Mutational analysis of a nanobody designed against a bacterial glyoxalase

The target was a glyoxalase from Pseudomonadota, represented by a sequence that may cover only one domain. Its site comprised several β-strands and the loops around them, and the binder was a nanobody.

Target sequence: MIGYVTLGTNNYDKAVAFYDALMGEMGAGRFMESDSFVAWATAPDAPSVCVIKPHDGKPATVGNGVMVALHVESPEKVDALYKKVLELGGTDEGEPGERMDGFYAAYFRDLDGNKLNFFAMTSA

Starting nanobody: QVKLEESGGGSVQTGGSLRLTCAASGRTDSIDVMGWFRQAPGKEREFVSGILLEYEATGYADSVKGRFTISRDNAKNTVDLQMNSLKPEDTAIYYCAAASTIYGARLPRAYDYWGQGTQVTVSS

The predicted pose of the binder on its target:
Amino acid sequence: MIGYVTLGTNNYDKAVAFYDALMGEMGAGRFMESDSFVAWATAPDAPSVCVIKPHDGKPATVGNGVMVALHVESPEKVDALYKKVLELGGTDEGEPGERMDGFYAAYFRDLDGNKLNFFAMTSA
Amino acid sequence: QVKLEESGGGSVQTGGSLRLTCAASGRTDSIDVMGWFRQAPGKEREFVSGILLEYEATGYADSVKGRFTISRDNAKNTVDLQMNSLKPEDTAIYYCAAASTIYGARLPRAYDYWGQGTQVTVSS
């Protein structure tokens, strides 16, 4: 259903480096790129996470209430990716843990303050 | 209502260069992505390169990365594929294609409009 999502940045080179490393841990590589836009995907038919300099040339802002949830295979993957986010300079927004009904997640903000999570579904 | 016309194909020796051009006409305001695909005899049509028009963000198949360059000329409403260091394996019919979304843009089924194709032959 979702084809891609764009995340704005005021620190393009740093944001691209952050997402190159993070997306690489998820098996995603650059799908398309320019001096103002990069898209990462795991496969040709997979959704993309994108970083952009805003098209109108104005500073990027964080959308209040916007969050991107990134599905991963297991709680162990959630833990590893969360640790990687902190190593890359991301900000904690909720340590890894089961939330409810077999939903295991960790929440963070990227270098521009955009909110994301990693989550996995558990049978428990 | 979009027409795509390729030009610039031909024959060249290994190590040579060719430049393909795709001219788009008609109702092009809904086109977000233009791409090049190729089809060798007995093989399926495969992705070569694509460009997201608004951001001029580019993507390449691994087999051509570093040798081919896609670019856009906004004034002429054309997309070019500069092909350098050509190999016999690059021999194929090359098709220009256009789509309204970056989603799945490495796959032929994502593209709504196609050119008639231009032959590229690379001899030993």

All structures and binding effects were computed with a model, not measured. Residues were numbered sequentially along each chain, not by an antibody scheme. Each variant was made from, and compared with, the best design at that point, called the baseline.

The starting nanobody engaged the target mainly through its second and third complementarity-determining regions, CDR2 and CDR3. In CDR2, Leu52, Tyr55 and Ala57 gathered around the target's Phe37, Glu54 reached its His55, and Thr58 shared a backbone hydrogen bond with its Glu33. In CDR3, Ile102 and Tyr103 met the target's Tyr4 and Gly3, respectively, and Ala105 and Arg106 lay against its Phe31. Further along CDR3, Leu107 rested on the target's Pro44 and Asp45, and Arg109 formed a salt bridge with that aspartate.

The first variant, I51L, altered a CDR2 isoleucine that only grazed the target's Met32. It came out level with the baseline in the prediction and was not kept. Leucine made the same marginal contact, so rearranging the branches of this side chain probably changed little for the target.

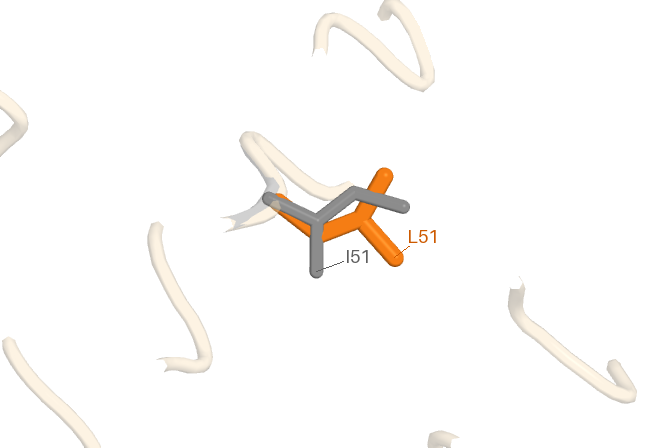
I51L, with no target residue near enough to draw; close-ups show the old side chain in gray, the new one in orange and any target residues in blue. Each close-up shows one of several predicted models, with close polar atoms joined by dashes; a bond that most other predictions lack is treated as absent in the text.

A57Y placed an aromatic ring where a CDR2 alanine had sat against the target's Met32, Glu33 and Phe37. The variant came out far behind in the prediction, and the nanobody could no longer be placed on the target with confidence. A likely explanation was that a space suited to a methyl group could not hold tyrosine.

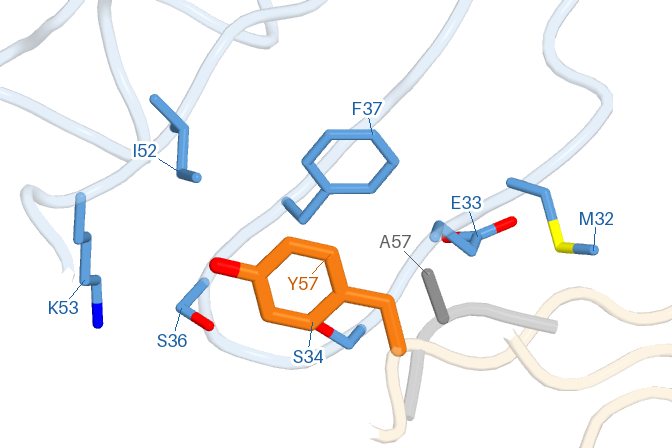
A57Y among target residues including Met32, Glu33 and Phe37.

In Y55H, the residue replaced was a CDR2 tyrosine that leaned on the target's Phe37 and hydrogen-bonded through its backbone to the target's Ser34. The prediction put this variant behind. Histidine preserved both interactions and also reached the target's Ile52, so lost contacts did not explain the result. Its smaller, more polar ring may have suited this hydrophobic patch less well.

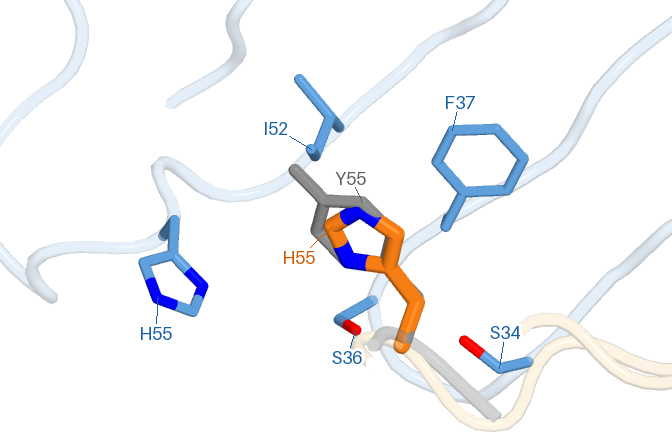
Y55H with the target's Ser34, Phe37, Ile52 and His55.

V33K+E54K introduced two lysines. Val33, in CDR1, had brushed the target's Met32, while Glu54 had lain against the target's His55 and hydrogen-bonded to it. The pair came out neither ahead nor behind. Lys33 had no consistent partner, and Lys54 stayed against the histidine without the hydrogen bond, while the binder's Leu52 and Ala105 gained contact with Met32. Either the bond mattered little or the added packing offset its loss, and the baseline stood.

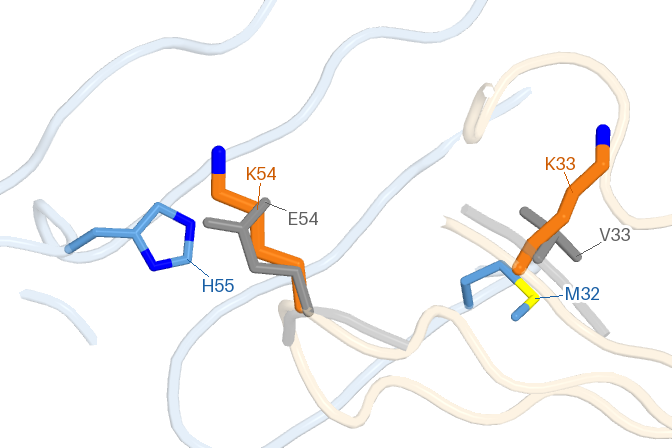
V33K+E54K with the target's Met32 and His55.

T101S+I102W changed adjacent CDR3 residues, of which Thr101 had skimmed the target's Tyr4 and Ile102 had rested against it. This variant came out ahead in the prediction and became the baseline. Ser101 made no lasting contact, but Trp102 kept Tyr4 and extended across the target's Phe31, Phe37, Ala39, Ser48 and Cys50. Elsewhere, the binder's Leu52 gained contact with Met32, and its Glu54 lost the hydrogen bond to the target's His55. Covering a largely hydrophobic strand surface with an aromatic ring was the likeliest source of the gain, although neither mutation was tested alone.

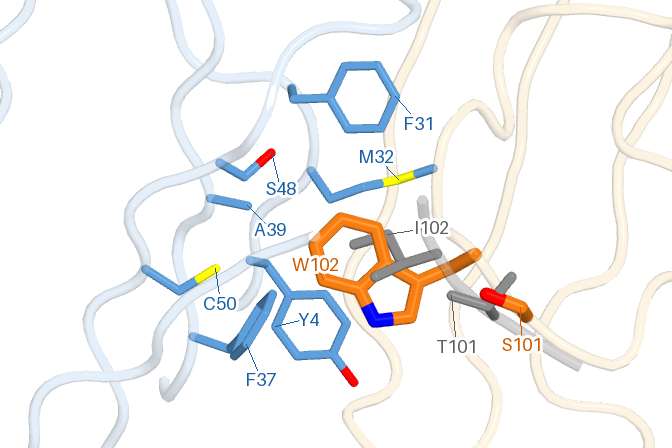
T101S+I102W with target residues including Tyr4, Phe31, Phe37, Ala39 and Cys50.

E56D+A110G shortened Glu56, a CDR2 residue at the fringe of the target's Glu33 and Ser34, and Ala110, a CDR3 residue without a regular target partner. The prediction was essentially unchanged, and neither mutation was retained. Asp56 made the same faint contacts and Gly110 remained disengaged, consistent with modest changes at the periphery.

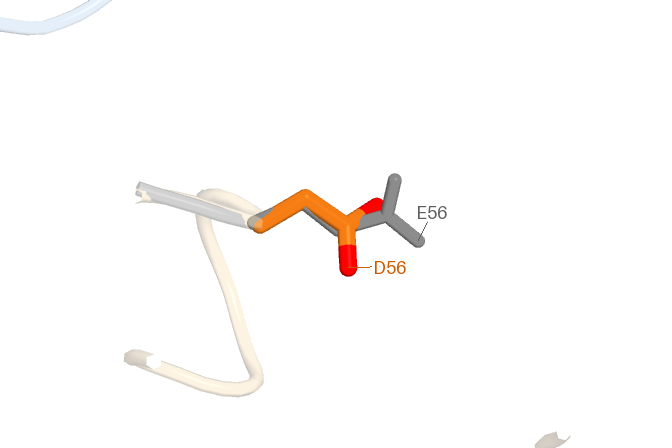
E56D, with no target residue close enough to appear.

L52F+E56I enlarged Leu52, which lay against the target's Met32 and Phe37, and put a hydrophobic, β-branched residue in place of Glu56, which lightly touched its Glu33 and Ser34. The variant fell far behind in the prediction and yielded no reliable bound arrangement. The phenylalanine may have crowded the interface, or the isoleucine may have strained the CDR2 loop, but the two effects could not be separated.

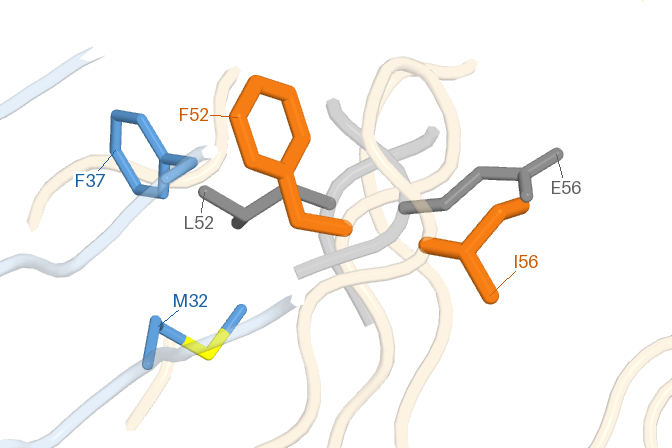
L52F+E56I with the target's Met32 and Phe37.

T58W+R106L involved both main binding loops. Thr58 had made the backbone hydrogen bond with the target's Glu33, and Arg106 had lain on the target's Phe31 while hydrogen-bonding to its backbone. The variant finished about even with the baseline and was set aside. Trp58 preserved the backbone bond, which needs no particular side chain, and added contact with the target's Ser34. Leu106 lost the arginine's hydrogen bond but touched the target's Pro44 as well as Phe31, so gains and losses may have cancelled.

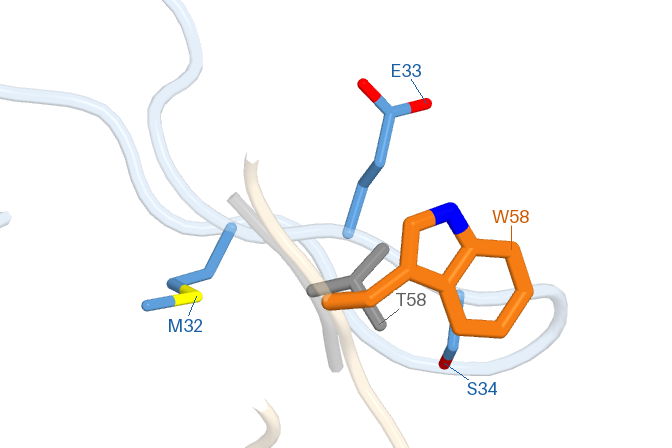
T58W with the target's Met32, Glu33 and Ser34.

A57R+G59I enlarged two small CDR2 residues: Ala57, seated against the target's Met32, Glu33 and Phe37, and Gly59, just within reach of its Phe31 and Met32. It came out far behind in the prediction, with no dependable placement from which to read contacts. Added bulk on either side of the binder's Thr58 may have held CDR2 away from the target strand, though neither mutation could be blamed individually.

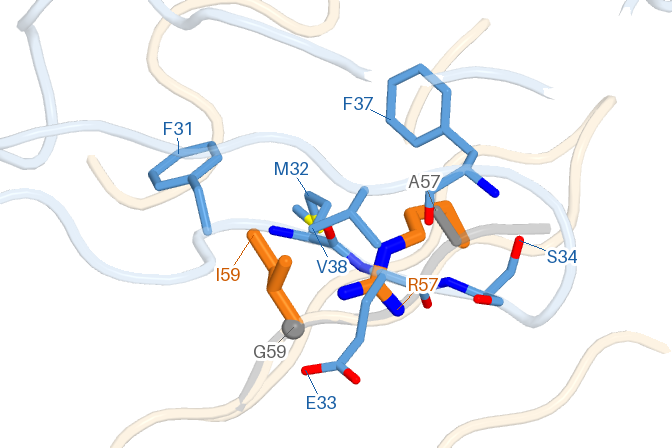
A57R+G59I laid onto the earlier design's pose, with target residues including Phe31, Met32, Glu33 and Phe37.

E56G removed the side chain of the glutamate that bordered the target's Glu33 and Ser34. In the prediction this variant came out behind. Gly56 retained only a glancing contact with Ser34, a difference that hardly explained the result. Since aspartate had been tolerated here, the cause may have been the lost negative charge or the greater flexibility that glycine gives a loop.

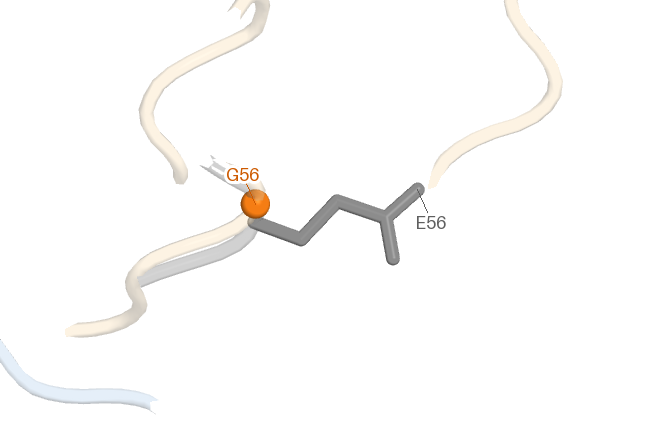
E56G, with no target residue within drawing range.

I51L was then tested in the baseline containing Ser101 and Trp102, where Ile51 had no persistent contact with the target. The predicted outcome was again a tie, and isoleucine stayed. Leu51 only grazed the target's Met32, which suggested that this position lay too far out for the exchange to matter.

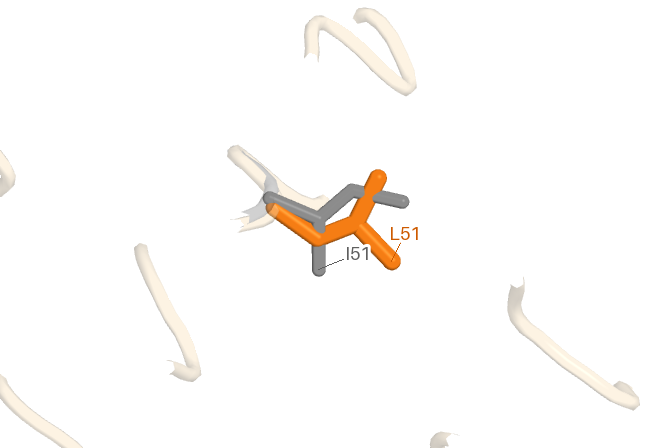
I51L in the later baseline, with no target residue near enough to show.

G59W put the largest side chain on a glycine that had lightly touched the target's Phe31 and Met32. The prediction placed the variant far behind, and no trustworthy complex emerged. The sparse contacts of glycine apparently did not signal free space: the backbone may have passed too close to the target to leave room for an indole ring.

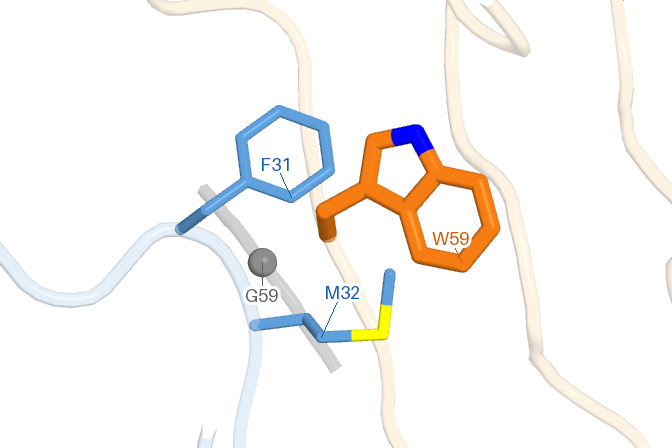
G59W with the target's Phe31 and Met32.

D32E lengthened a CDR1 aspartate that had no stable contact with the target. The variant came out level and was not adopted. Glu32 was equally uninvolved, although the binder's Glu54 recovered its hydrogen bond to the target's His55. That this brought no advantage was a further hint that the bond contributed little to predicted binding.

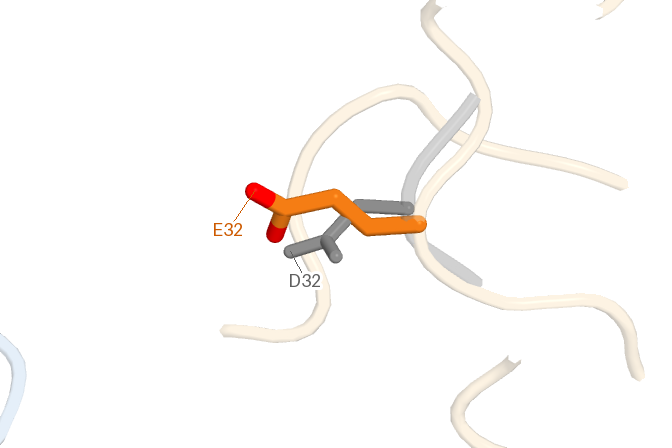
D32E, with no target residue close enough to be included.

A57N exchanged the alanine facing the target's Met32, Glu33 and Phe37 for a moderately larger, polar residue. It came out far behind in the prediction, and the position of the nanobody became uncertain. Asparagine is much smaller than tyrosine or arginine, so the size limit here appeared strict, and burying an amide beside hydrophobic side chains may have added to the cost.

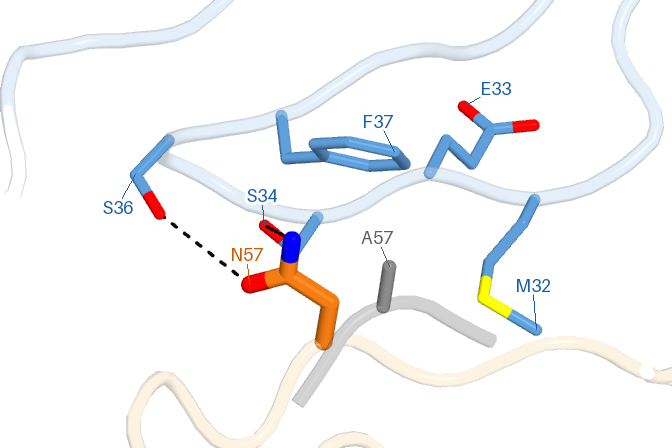
A57N with target residues including Met32, Glu33, Ser34 and Phe37.

W102F reduced the CDR3 ring that spanned the target's Tyr4, Phe31, Phe37, Ala39, Ser48 and Cys50. The prediction put this variant ahead, and it became the baseline. Phe102 kept all of those partners except Ser48, while the binder's Leu52 lost its contact with Met32. More contact was therefore not the explanation. The compact, wholly nonpolar ring may simply have fitted more comfortably among the target's aromatic residues.

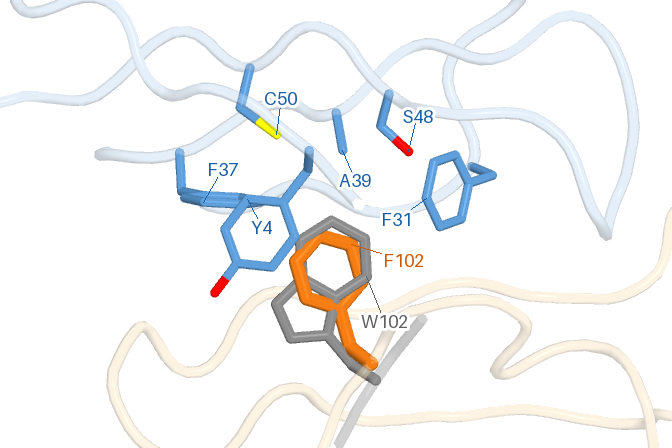
W102F with the target's Tyr4, Phe31, Phe37, Ala39, Ser48 and Cys50.

L52F+Y55L altered two CDR2 residues that both rested on the target's Phe37, with Tyr55 also making its backbone hydrogen bond to Ser34. The variant came out behind in the prediction. Both new residues still met Phe37, and Leu55 reached the target's Ile52, but the hydrogen bond was gone. Together with Y55H, this was consistent with a preference for tyrosine at binder position 55, although Phe52 could also have been responsible.

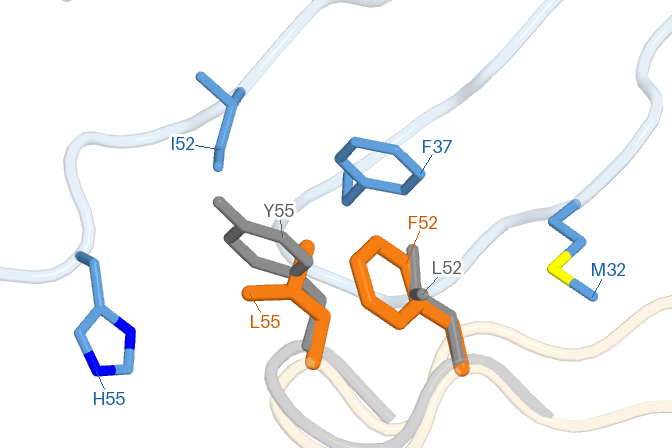
L52F+Y55L with the target's Met32, Phe37, Ile52 and His55.

A105V enlarged a CDR3 alanine that, in this baseline, only brushed the target's Met32. It came out ahead in the prediction and was carried forward. Val105 lay against both Phe31 and Met32 of the target, so its additional methyl groups probably filled a small gap beside these nonpolar side chains.

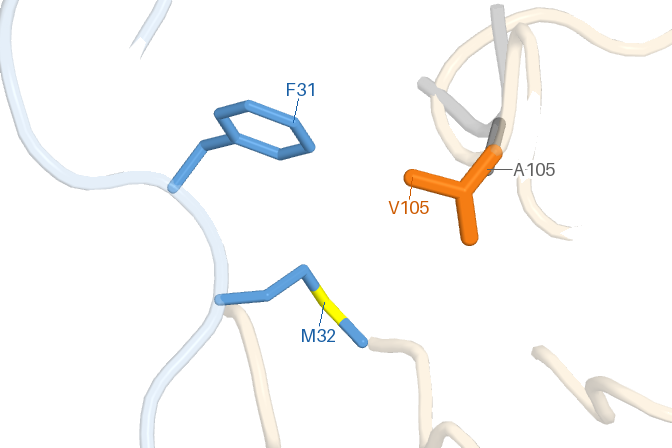
A105V with the target's Phe31 and Met32.

A57K introduced a long, positively charged side chain in place of the alanine contacting the target's Met32, Glu33 and Phe37. The variant ended far behind in the prediction, without a credible binding geometry. Any attraction to the nearby Glu33 did not rescue it, and lack of space remained the simplest explanation for all the results at this position.

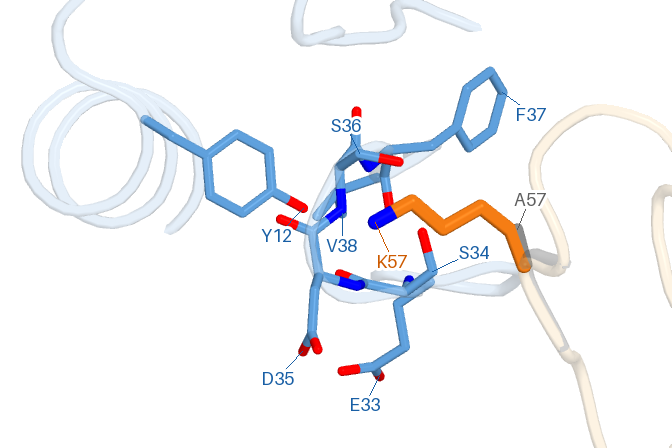
A57K laid onto the earlier design's pose, with target residues including Glu33, Ser34, Asp35 and Phe37.

The best design overall was thus the one produced by A105V, which differed from the starting nanobody by T101S+I102F+A105V. It came out far ahead of the start in the prediction, although its interface was modelled with only moderate confidence.

Final nanobody: QVKLEESGGGSVQTGGSLRLTCAASGRTDSIDVMGWFRQAPGKEREFVSGILLEYEATGYADSVKGRFTISRDNAKNTVDLQMNSLKPEDTAIYYCAAASSFYGVRLPRAYDYWGQGTQVTVSS

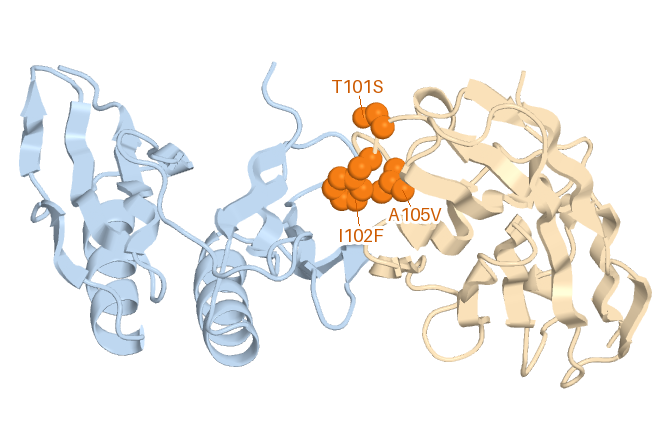
The whole final complex, with the target in pale blue, the binder in pale orange and the side chains that differ from the start as orange spheres.

Taken together, the predictions favored a binder that covered the hydrophobic face of the target's strands with nonpolar side chains of the appropriate size. In CDR3, this meant an aromatic residue at position 102, with phenylalanine preferred to tryptophan, against the target's Tyr4, Phe31, Phe37, Ala39 and Cys50. It also meant valine over alanine at position 105, against the target's Phe31 and Met32. The binder's Tyr103, Arg106 and Leu107 completed this side of the final interface along the target loop from Ala43 to Asp45, but their individual contributions, like that of Ser101, were not established.

In CDR2, the predictions favored keeping Leu52, Tyr55 and Ala57 around the target's Phe37, with the backbone of position 58 bonded to its Glu33, an acidic residue at position 56 and glycine at position 59. Conservative exchanges at the binder's peripheral positions 32 and 51 offered no predicted benefit. The changes to avoid were histidine at position 55, glycine at position 56, the tested combinations containing Phe52 and, above all, a bulky residue at position 59 or a side chain larger than alanine at position 57.